An arginine on a helix, flanked by exposed hydrophobic side chains and several glutamates, marked this site on the SHS2 domain-containing protein from Desulfuromonadales. The binder was an antibody Fv. Every structure and effect described here came from a model's prediction of the interface, not from measurement.

Target: MRTHHLLEHTADMGIEAEGESLAELFVETGRGLRQMITGETVGSVSEEITVEITGGDREELLVNWLNEILYLFEIRGFFPAEFAIDEMDETHLRVRVGGERFDPARHPVEREVKAATYHQLVVEERDGTWRARVYVDL

Starting antibody: VH: QVQLKESGPGLVAPSQSLSITCTVSGFPLRTYVMNWVRQPPGKGLEWLGMITKRGKTFYNSALKSRLSISKDNSKSQVFLKMNSLHTDDTARYYCARLGVYALDYWGQGTTLTVSS VL: DIQMTQSPASLSASVGETVTITCRASGNILNKLAWYQQKQGKSPQLLVYYASSLLDGVPSRFSGSGSGTQYSLKINSLQPEDFGSYYCQHDHYYSITFGGGTKLEIK

Folding the sequences together gives this model.
């Protein structure tokens, strides 16, 4: 099962995601972050960027992954539509990100997300299913 | 047509302040990150700082205490202020736009001479 | 912070030769590197991004390569219009660092 949903129970905002692999899990967390920023807007692909991310463990890798997406959006003006993982283990990720130039009219912002955090961070595998919970700063 | 044009005082005395304006056209300033870069005569490029689309600023750590970057989206202008000028602040000052890939458009630059 | 060491500082070559300019980072920069050309009296112009991707309109005699801590810009069949200075540039989120530059002079 590949899925994600947003957590909105108090002042906290977060993403829960599942995947059949660590790679699918990371893709779903990226989609969840996009949904948090622009809702149901998915965007289209006119450009592709390759990014590499490292971390000391899978938890740090996830936080660094989500903060890279935030960087692409906030600093490079790149709205990610598709993610294709080329290489991955628990400390390294290389992904092709397909997307387009951010345009406020085409990609209306619902929330300003500042960072993914380590608050109550979960990245675990159980019975072949990978699961994550990650909270963000607004 | 994307255009960036810097304008500044040209000549300033030591210990005074520099103010340079970058006027842009051909793109909506509010959705791009803008950068300032300088180049002393005969030397290389030195990054000074950036201002994000939301107005957050980040600076070269060696110069941070003397720099201020701001902008006015409605006027399509980005501003650089530098305090406590020294003669080695003499340089050509550029504004540059950060695109998806790198600094994709640069102004022609404006020369500042710091001399008594 | 990552330091960028660019070499050589200056280079003389004849038209038709192949030249290589190198940029070494003090740590792995994960291909987050660009190359710029600056002709005398002009602004820098982007040539290469993400280590090896050529900007549209840049002549195919230019190529970027490398990974990890070592990167190169290669100019095949050097032309008179290639005279000028070249800079590598690394960025990490909210910080930009340039290499020291290479002045390319045509013999």
């Amino acid at each position: 099962m590949r899925t994600h949903h947003l957590l909105e129970h108090t002042a906290d905002m977060g993403i829960e995601a599942e995947g059949e692999s660590l790679a699918e899990l990371f893709v779903e967390t990226g989609r969840g972050l996009r949904q948090m920023i622009t809702g149901e807007t998915v965007g289209s692909v006119s450009e592709e960027i390759t990014v590499e991310i490292t971390g000391g463990d899978r938890e740090e890798l996830l936080v660094n992954w989500l903060n890279e997406i935030l960087y692409l959006f906030e600093i490079r003006g790149f709205f990610p539509a598709e993610f294709a993982i080329d290489e991955m283990d628990e400390t390294h990720l290389r992904v092709r990100v397909g997307g387009e130039r951010f345009d406020p009219a085409r990609h209306p912002v619902e929330r300003e997300v500042k960072a993914a955090t380590y608050h109550q961070l979960v990245v675990e595998e159980r019975d072949g299913t990978w699961r994550a919970r990650v909270y963000v700063d607004l | 047509q994307v255009q960036l044009k810097e304008s500044g005082p040209g000549l300033v005395a030591p210990s005074q302040s520099l103010s340079i304006t970058c006027t842009v056209s051909g793109f909506p300033l509010r959705t791009y990150v803008m950068n300032w870069v300088r180049q002393p005569p005969g030397k290389g490029l030195e990054w000074l700082g950036m201002i994000t689309k939301r107005g957050k600023t980040f600076y070269n750590s060696a110069l941070k205490s003397r720099l201020s970057i701001s902008k006015d989206n409605s006027k399509s202008q980005v501003f650089l202020k530098m305090n406590s000028l020294h003669t080695d602040d003499t340089a050509r000052y550029y504004c540059a736009r950060l695109g998806v890939y790198a600094l994709d458009y640069w102004g022609q630059g404006t020369t500042l001479t710091v001399s008594s | 912070d990552i330091q960028m060491t660019q070499s050589p500082a200056s280079l003389s070559a004849s038209v038709g030769e192949t030249v290589t300019i190198t940029c070494r980072a003090s740590g792995n920069i994960l291909n987050k590197l660009a190359w710029y050309q600056q002709k005398q009296g002009k602004s820098p112009q982007l040539l290469v991004y993400y280590a090896s991707s050529l900007l549209d309109g840049v002549p195919s005699r230019f190529s970027g390569s490398g990974s990890g801590t070592q990167y190169s810009l290669k100019i095949n069949s050097l032309q008179p219009e290639d005279f000028g200075s070249y800079y590598c540039q690394h960025d990490h989120y909210y910080s930009i660092t340039f290499g020291g530059g290479t002045k390319l002079e045509i013999k």

Numbering ran sequentially along each chain, with antibody residues marked heavy or light. At the start, that arginine, target R76, formed a salt bridge with light D91. Heavy V33, T52 and L98 and light Y94 gathered around target I75. Light K32 paired with target E68, and heavy R54 with target E74 and E112. Each variant was made from the best design so far, the incumbent.

Light Y50V made the antibody less likely to bind, by the model. The tyrosine had rested against target T50 and hydrogen-bonded to its backbone. Valine kept no lasting contact, probably because it was too short to reach that strand, and the tyrosine stayed.

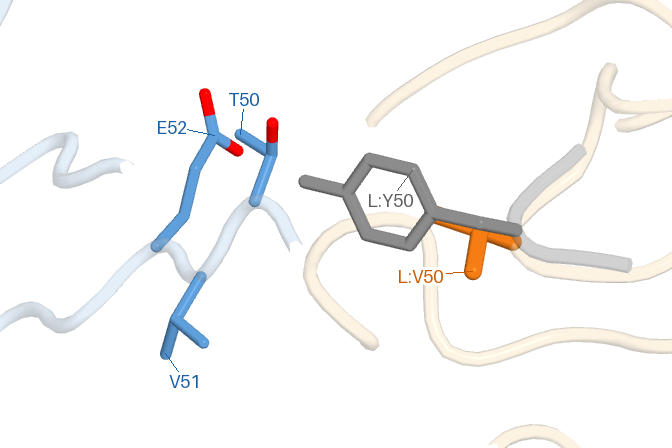
Light Y50V, with the old side chain gray, the new one orange, and target T50, V51 and E52 blue. Dashes in these pictures mark polar contacts in a single prediction; some don't hold up in repeat predictions, and the text doesn't count them.

Heavy T31L, R54K and G99T together raised the predicted likelihood of binding. Heavy L31 still lay against target P104 but lost a backbone hydrogen bond to target R101. Heavy K54 kept the salt bridge to target E112, while heavy K53 took over the one to target E74. Heavy T99, like the glycine, only grazed target R76. No substitution could be credited alone, and all three entered the incumbent.

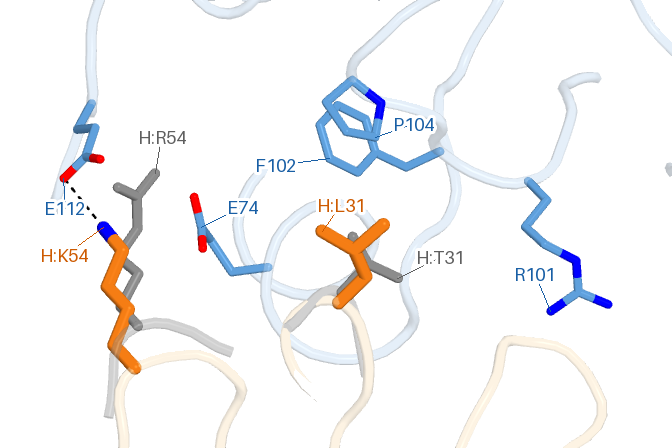
Heavy R54K and T31L with target E74, R101, F102, P104 and E112.

With light S53N, the model found binding more likely. Serine had hardly reached target E48, whereas asparagine hydrogen-bonded to its backbone. The longer amide side chain plausibly spanned a gap to the strand that the hydroxyl could not. This substitution was carried forward.

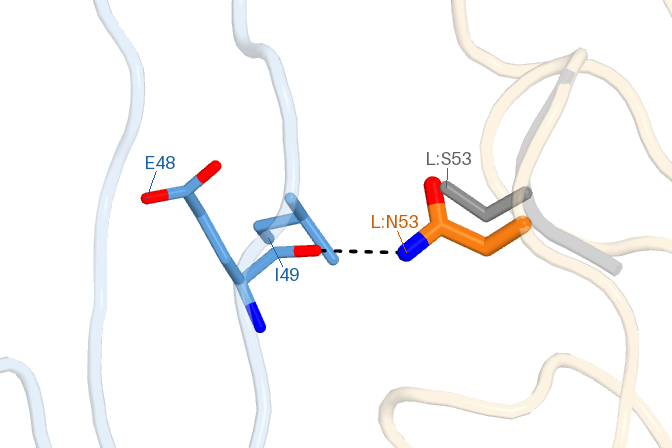
Light S53N beside target E48 and I49.

Light Y93H left the modelled chance of binding about the same. Histidine preserved the hydrogen bond to target E68 and the packing against target Y71. The tyrosine's other contacts with those residues were lost at no evident cost, and the incumbent stood.

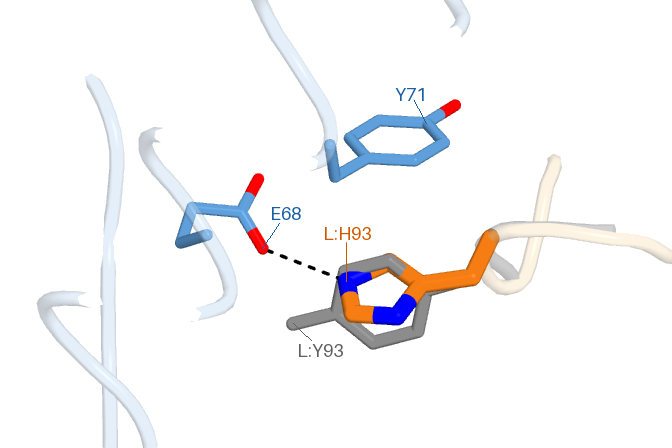
Light Y93H near target E68 and Y71.

The variant combining heavy T99S with light L30M and Y94F was predicted less likely to bind and was dropped. Heavy S99 retained the backbone hydrogen bond to target R76 that threonine made in the incumbent. Light M30 still touched target E52, and light F94 still touched target I75. Such similar contacts did not explain the decline.

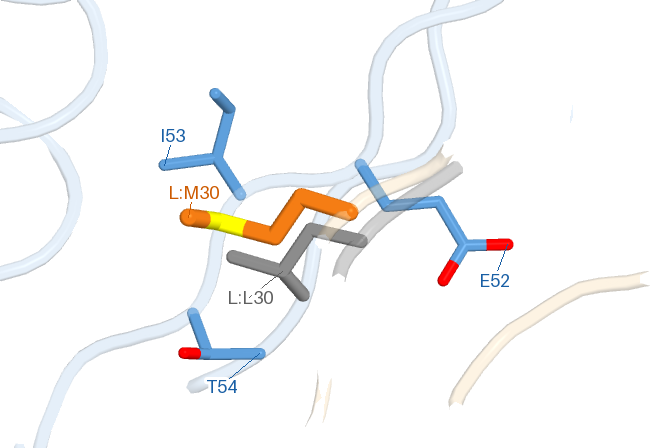
Light L30M alongside target E52, I53 and T54.

Heavy T99N made binding far less likely, according to the model. Its backbone hydrogen bond to target R76 survived, but heavy V100 and light Y49 came away from target I49, and light N31 lost a hydrogen bond to the target T50 backbone. Asparagine may have reshaped CDR-H3 enough to loosen both chains from the strand. Threonine was retained.

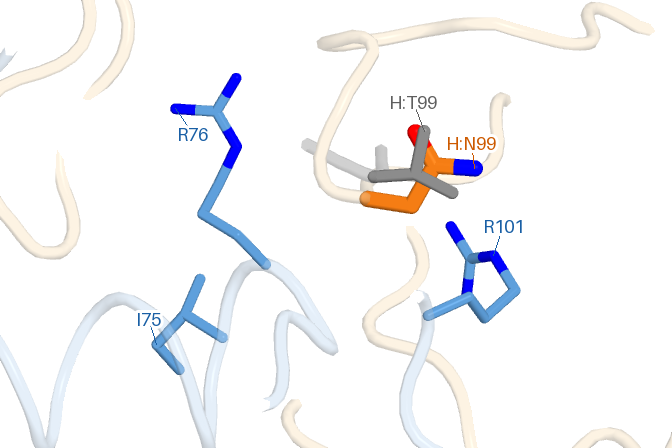
Heavy T99N with target I75, R76 and R101.

Combining heavy Y32W with light L30S and Y93L gave a variant far less likely to bind, by the model. In the incumbent, heavy Y32 hydrogen-bonded to target R101, light L30 lay on target E52, and light Y93 engaged target E68 and Y71. The variant could not be placed reliably, so the cause remained unresolved, and it was discarded.

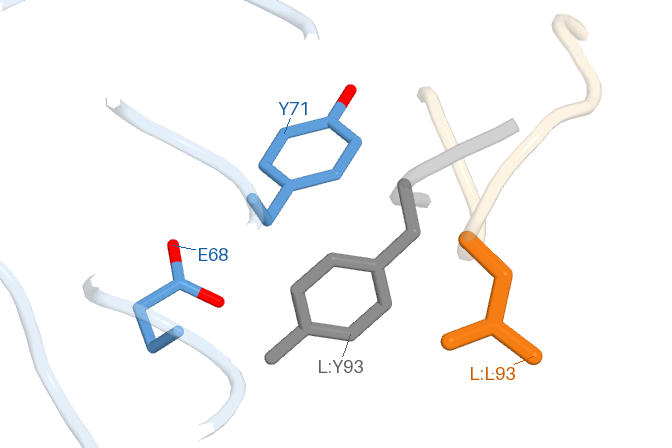
Light Y93L beside target E68 and Y71.

After light Y93V, predicted binding was about as likely as before. Valine lost the hydrogen bond to target E68 and merely brushed target Y71 and I75. Either the tyrosine's contacts mattered little, or gains elsewhere compensated: heavy K54 packed against target E112, and the heavy V100 backbone bonded to target R76. The incumbent was kept.

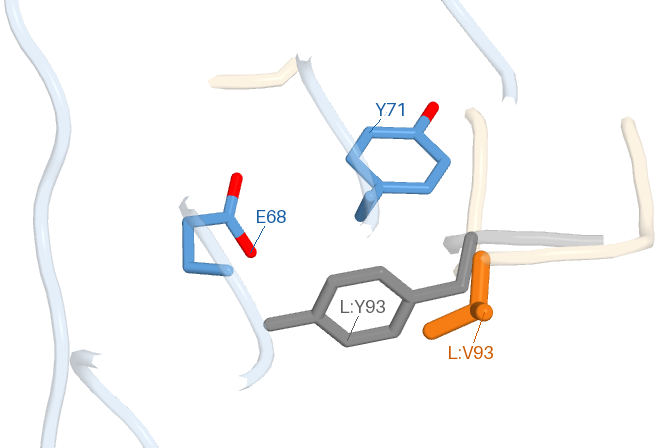
Light Y93V with target E68 and Y71.

Light Y50L lowered the computed likelihood of binding. In this incumbent the tyrosine lay against target I49 and R76, and leucine reached only the former. Light N31 and Y49 also lost contacts with the target strand. As with valine, an aliphatic side chain seemed a poor replacement for the broad ring, which stayed.

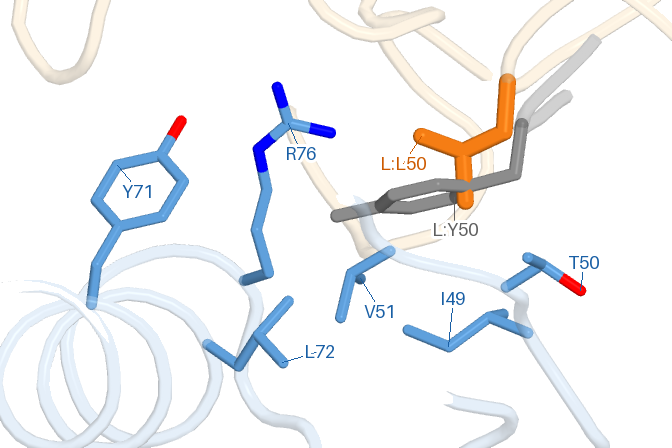
Light Y50L among target I49, T50, Y71 and R76.

Light L30Q, N53L and Y94D together left the antibody far less likely to bind, by the model, and none was kept. No dependable arrangement emerged. Leucine could not supply asparagine's hydrogen bond to the target E48 backbone, and aspartate would have put a charge beside hydrophobic target I75. Either might have hurt, as might replacing the leucine against target E52.

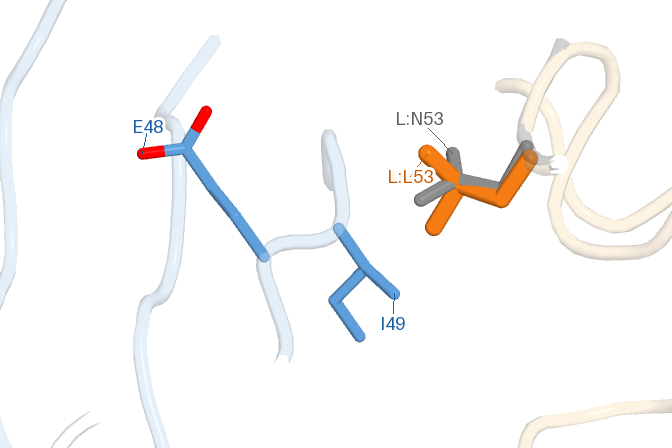
Light N53L near target E48 and I49, with the variant superimposed on the incumbent's pose.

For light Y93W, the model saw essentially no change in the likelihood of binding. Tryptophan kept a hydrogen bond to target E68 and lay against target N67 and Y71. The position apparently had room for a larger ring but did not reward it, so tyrosine remained.

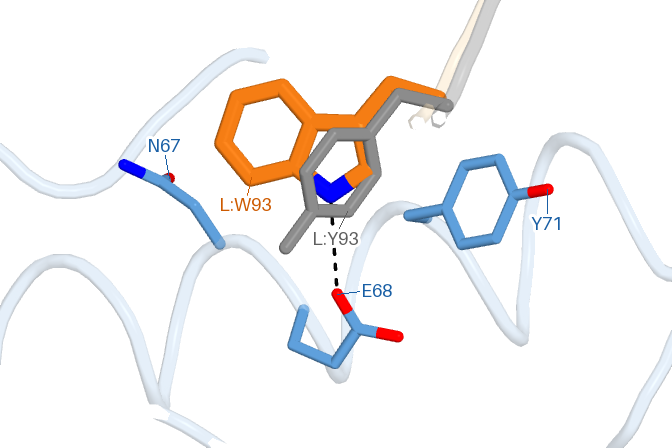
Light Y93W with target N67, E68 and Y71.

Heavy A102G hardly altered the predicted chance of binding. Both residues only skimmed target R76. Light Y50 lost its packing against that arginine while the heavy V100 backbone gained a hydrogen bond to it, perhaps an even trade. Alanine stayed.

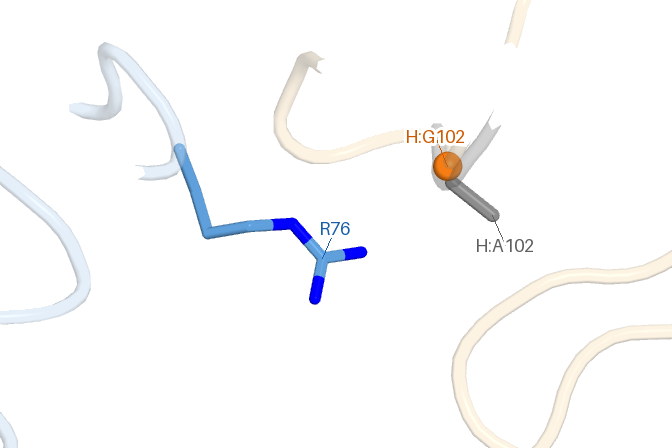
Heavy A102G beside target R76.

With heavy Y32S, the antibody was about as likely to bind as the incumbent, by the model. Serine gave up the hydrogen bond to target R101 and made no persistent contact, suggesting that this bond contributed little. The substitution was not adopted.

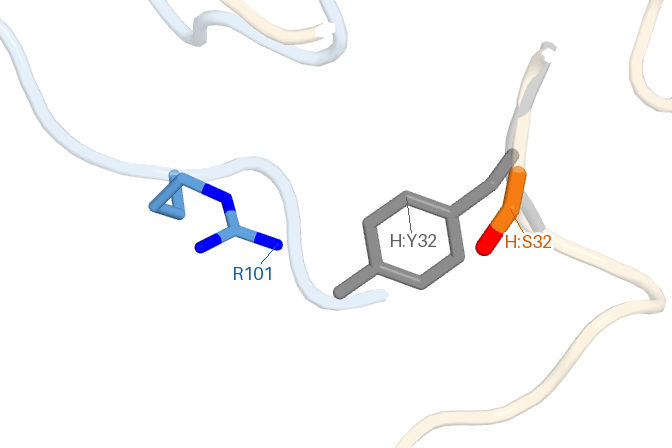
Heavy Y32S near target R101.

Heavy K54R with light K32G and D91G sharply reduced the modelled likelihood of binding, and the incumbent held. The variant's placement was uncertain. The glycines removed the side chains that formed salt bridges with target E68 and R76, a plausible cause, since arginine at heavy 54 had already paired with target E112 in the starting antibody. Neither glycine was tested alone.

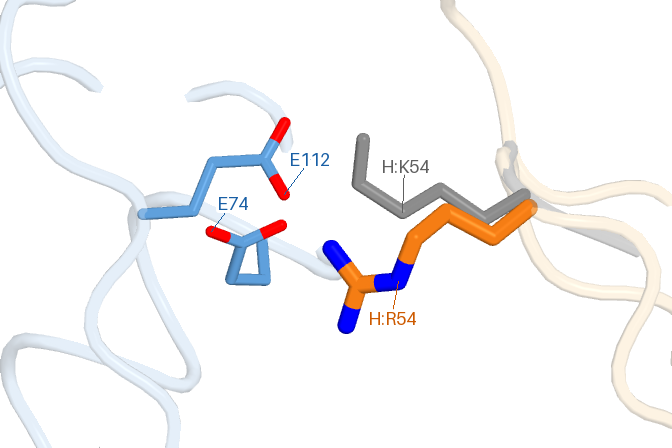
Heavy K54R with target E74 and E112, the variant overlaid on the incumbent's pose.

When heavy T99Q and A102Q joined light Y94F, the model judged binding far less likely and found no convincing fit. Both heavy positions had bordered target R76, where two long glutamines may have crowded the loop. Phenylalanine also removed a hydroxyl from the ring against target I75. These effects could not be separated, and the variant was set aside.

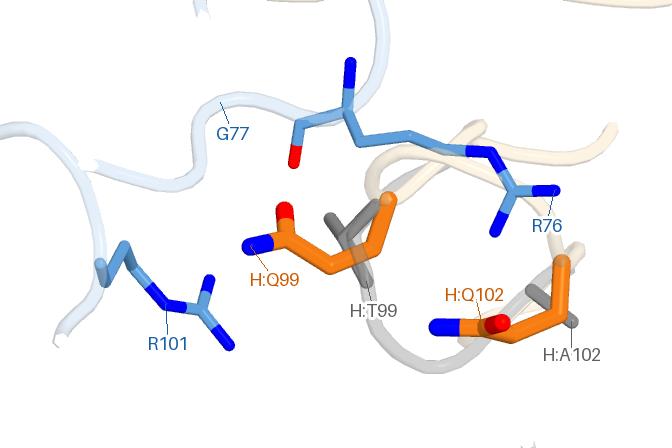
Heavy T99Q and A102Q near target R76, G77 and R101, with the variant placed in the incumbent's pose.

Heavy Y32S and R97H plus light Y50T made predicted binding far less likely, with no trustworthy structure, and were rejected. Heavy Y32S had been tolerated alone, and heavy R97 had sat near the like charge of target R101. Losing the light Y50 ring was the natural suspect, given the valine and leucine results, though the histidine could also have contributed.

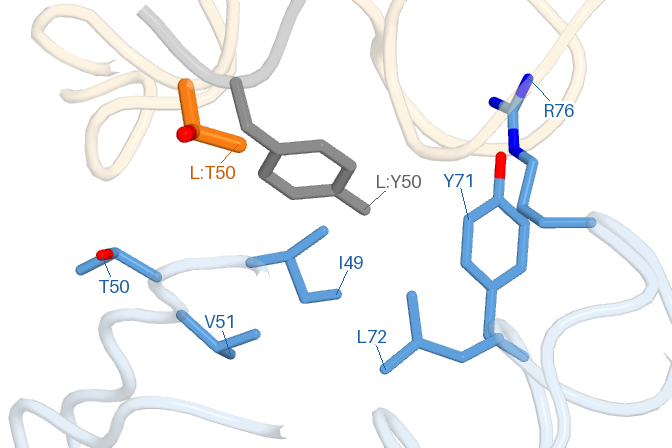
Light Y50T among target I49, T50, Y71 and R76.

The variant carrying heavy L31T and K53A with light N53S was far less likely to bind, by the model, and the incumbent remained. The antibody shifted on the target. Heavy T31 left target P104 for R101, F102 and D103, and heavy A53 met target F102 where lysine had engaged target E74. Light S53 lost the bond to the target E48 backbone, heavy V33 left target I75, and heavy V100 lost a backbone bond to target R76. New contacts, including a salt bridge between heavy R30 and target D103, apparently did not compensate.

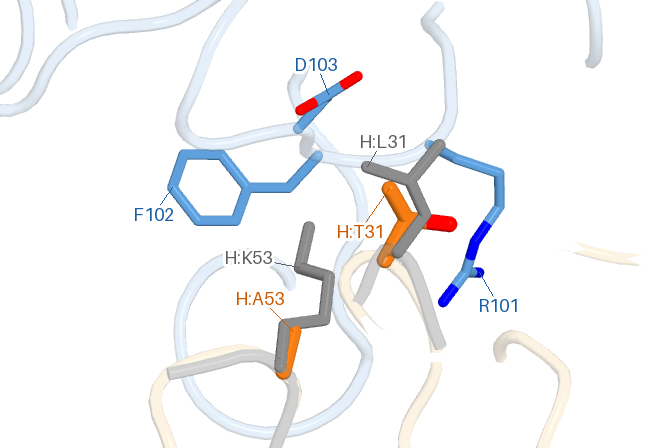
Heavy L31T and K53A with target R101, F102 and D103, the incumbent superimposed on the variant's pose.

The best design overall carried heavy T31L, R54K and G99T with light S53N. By the model, it was far more likely to bind than the starting antibody, and its interface was predicted with confidence.

Final antibody: VH: QVQLKESGPGLVAPSQSLSITCTVSGFPLRLYVMNWVRQPPGKGLEWLGMITKKGKTFYNSALKSRLSISKDNSKSQVFLKMNSLHTDDTARYYCARLTVYALDYWGQGTTLTVSS VL: DIQMTQSPASLSASVGETVTITCRASGNILNKLAWYQQKQGKSPQLLVYYASNLLDGVPSRFSGSGSGTQYSLKINSLQPEDFGSYYCQHDHYYSITFGGGTKLEIK

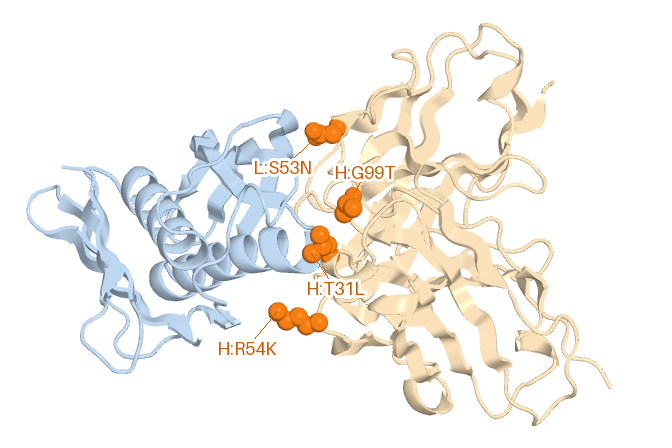
The whole final complex, with the target pale blue, the antibody pale orange, and side chains that differed from the start as orange spheres.

The predictions favored a binder that surrounded target R76, using an acid at light 91, a tyrosine at light 50, a leucine at heavy 98 and backbone hydrogen bonds from heavy T99 and V100. Heavy V33, heavy T52 and light Y94 offered nonpolar surface to target I75, while lysines at light 32 and heavy 54 met target E68 and E112, although none of these five was tested alone. Single substitutions gave the clearest support to tyrosine at light 50, threonine over asparagine at heavy 99, and an asparagine at light 53 that reached the target strand's backbone. Light 93 tolerated several shapes, and heavy 32 and 102 accepted smaller residues. The changes to avoid were aliphatic replacements for light Y50, amides at heavy 99 and, on the weaker evidence of combined substitutions, removing the light-chain salt bridges or placing a charge against target I75.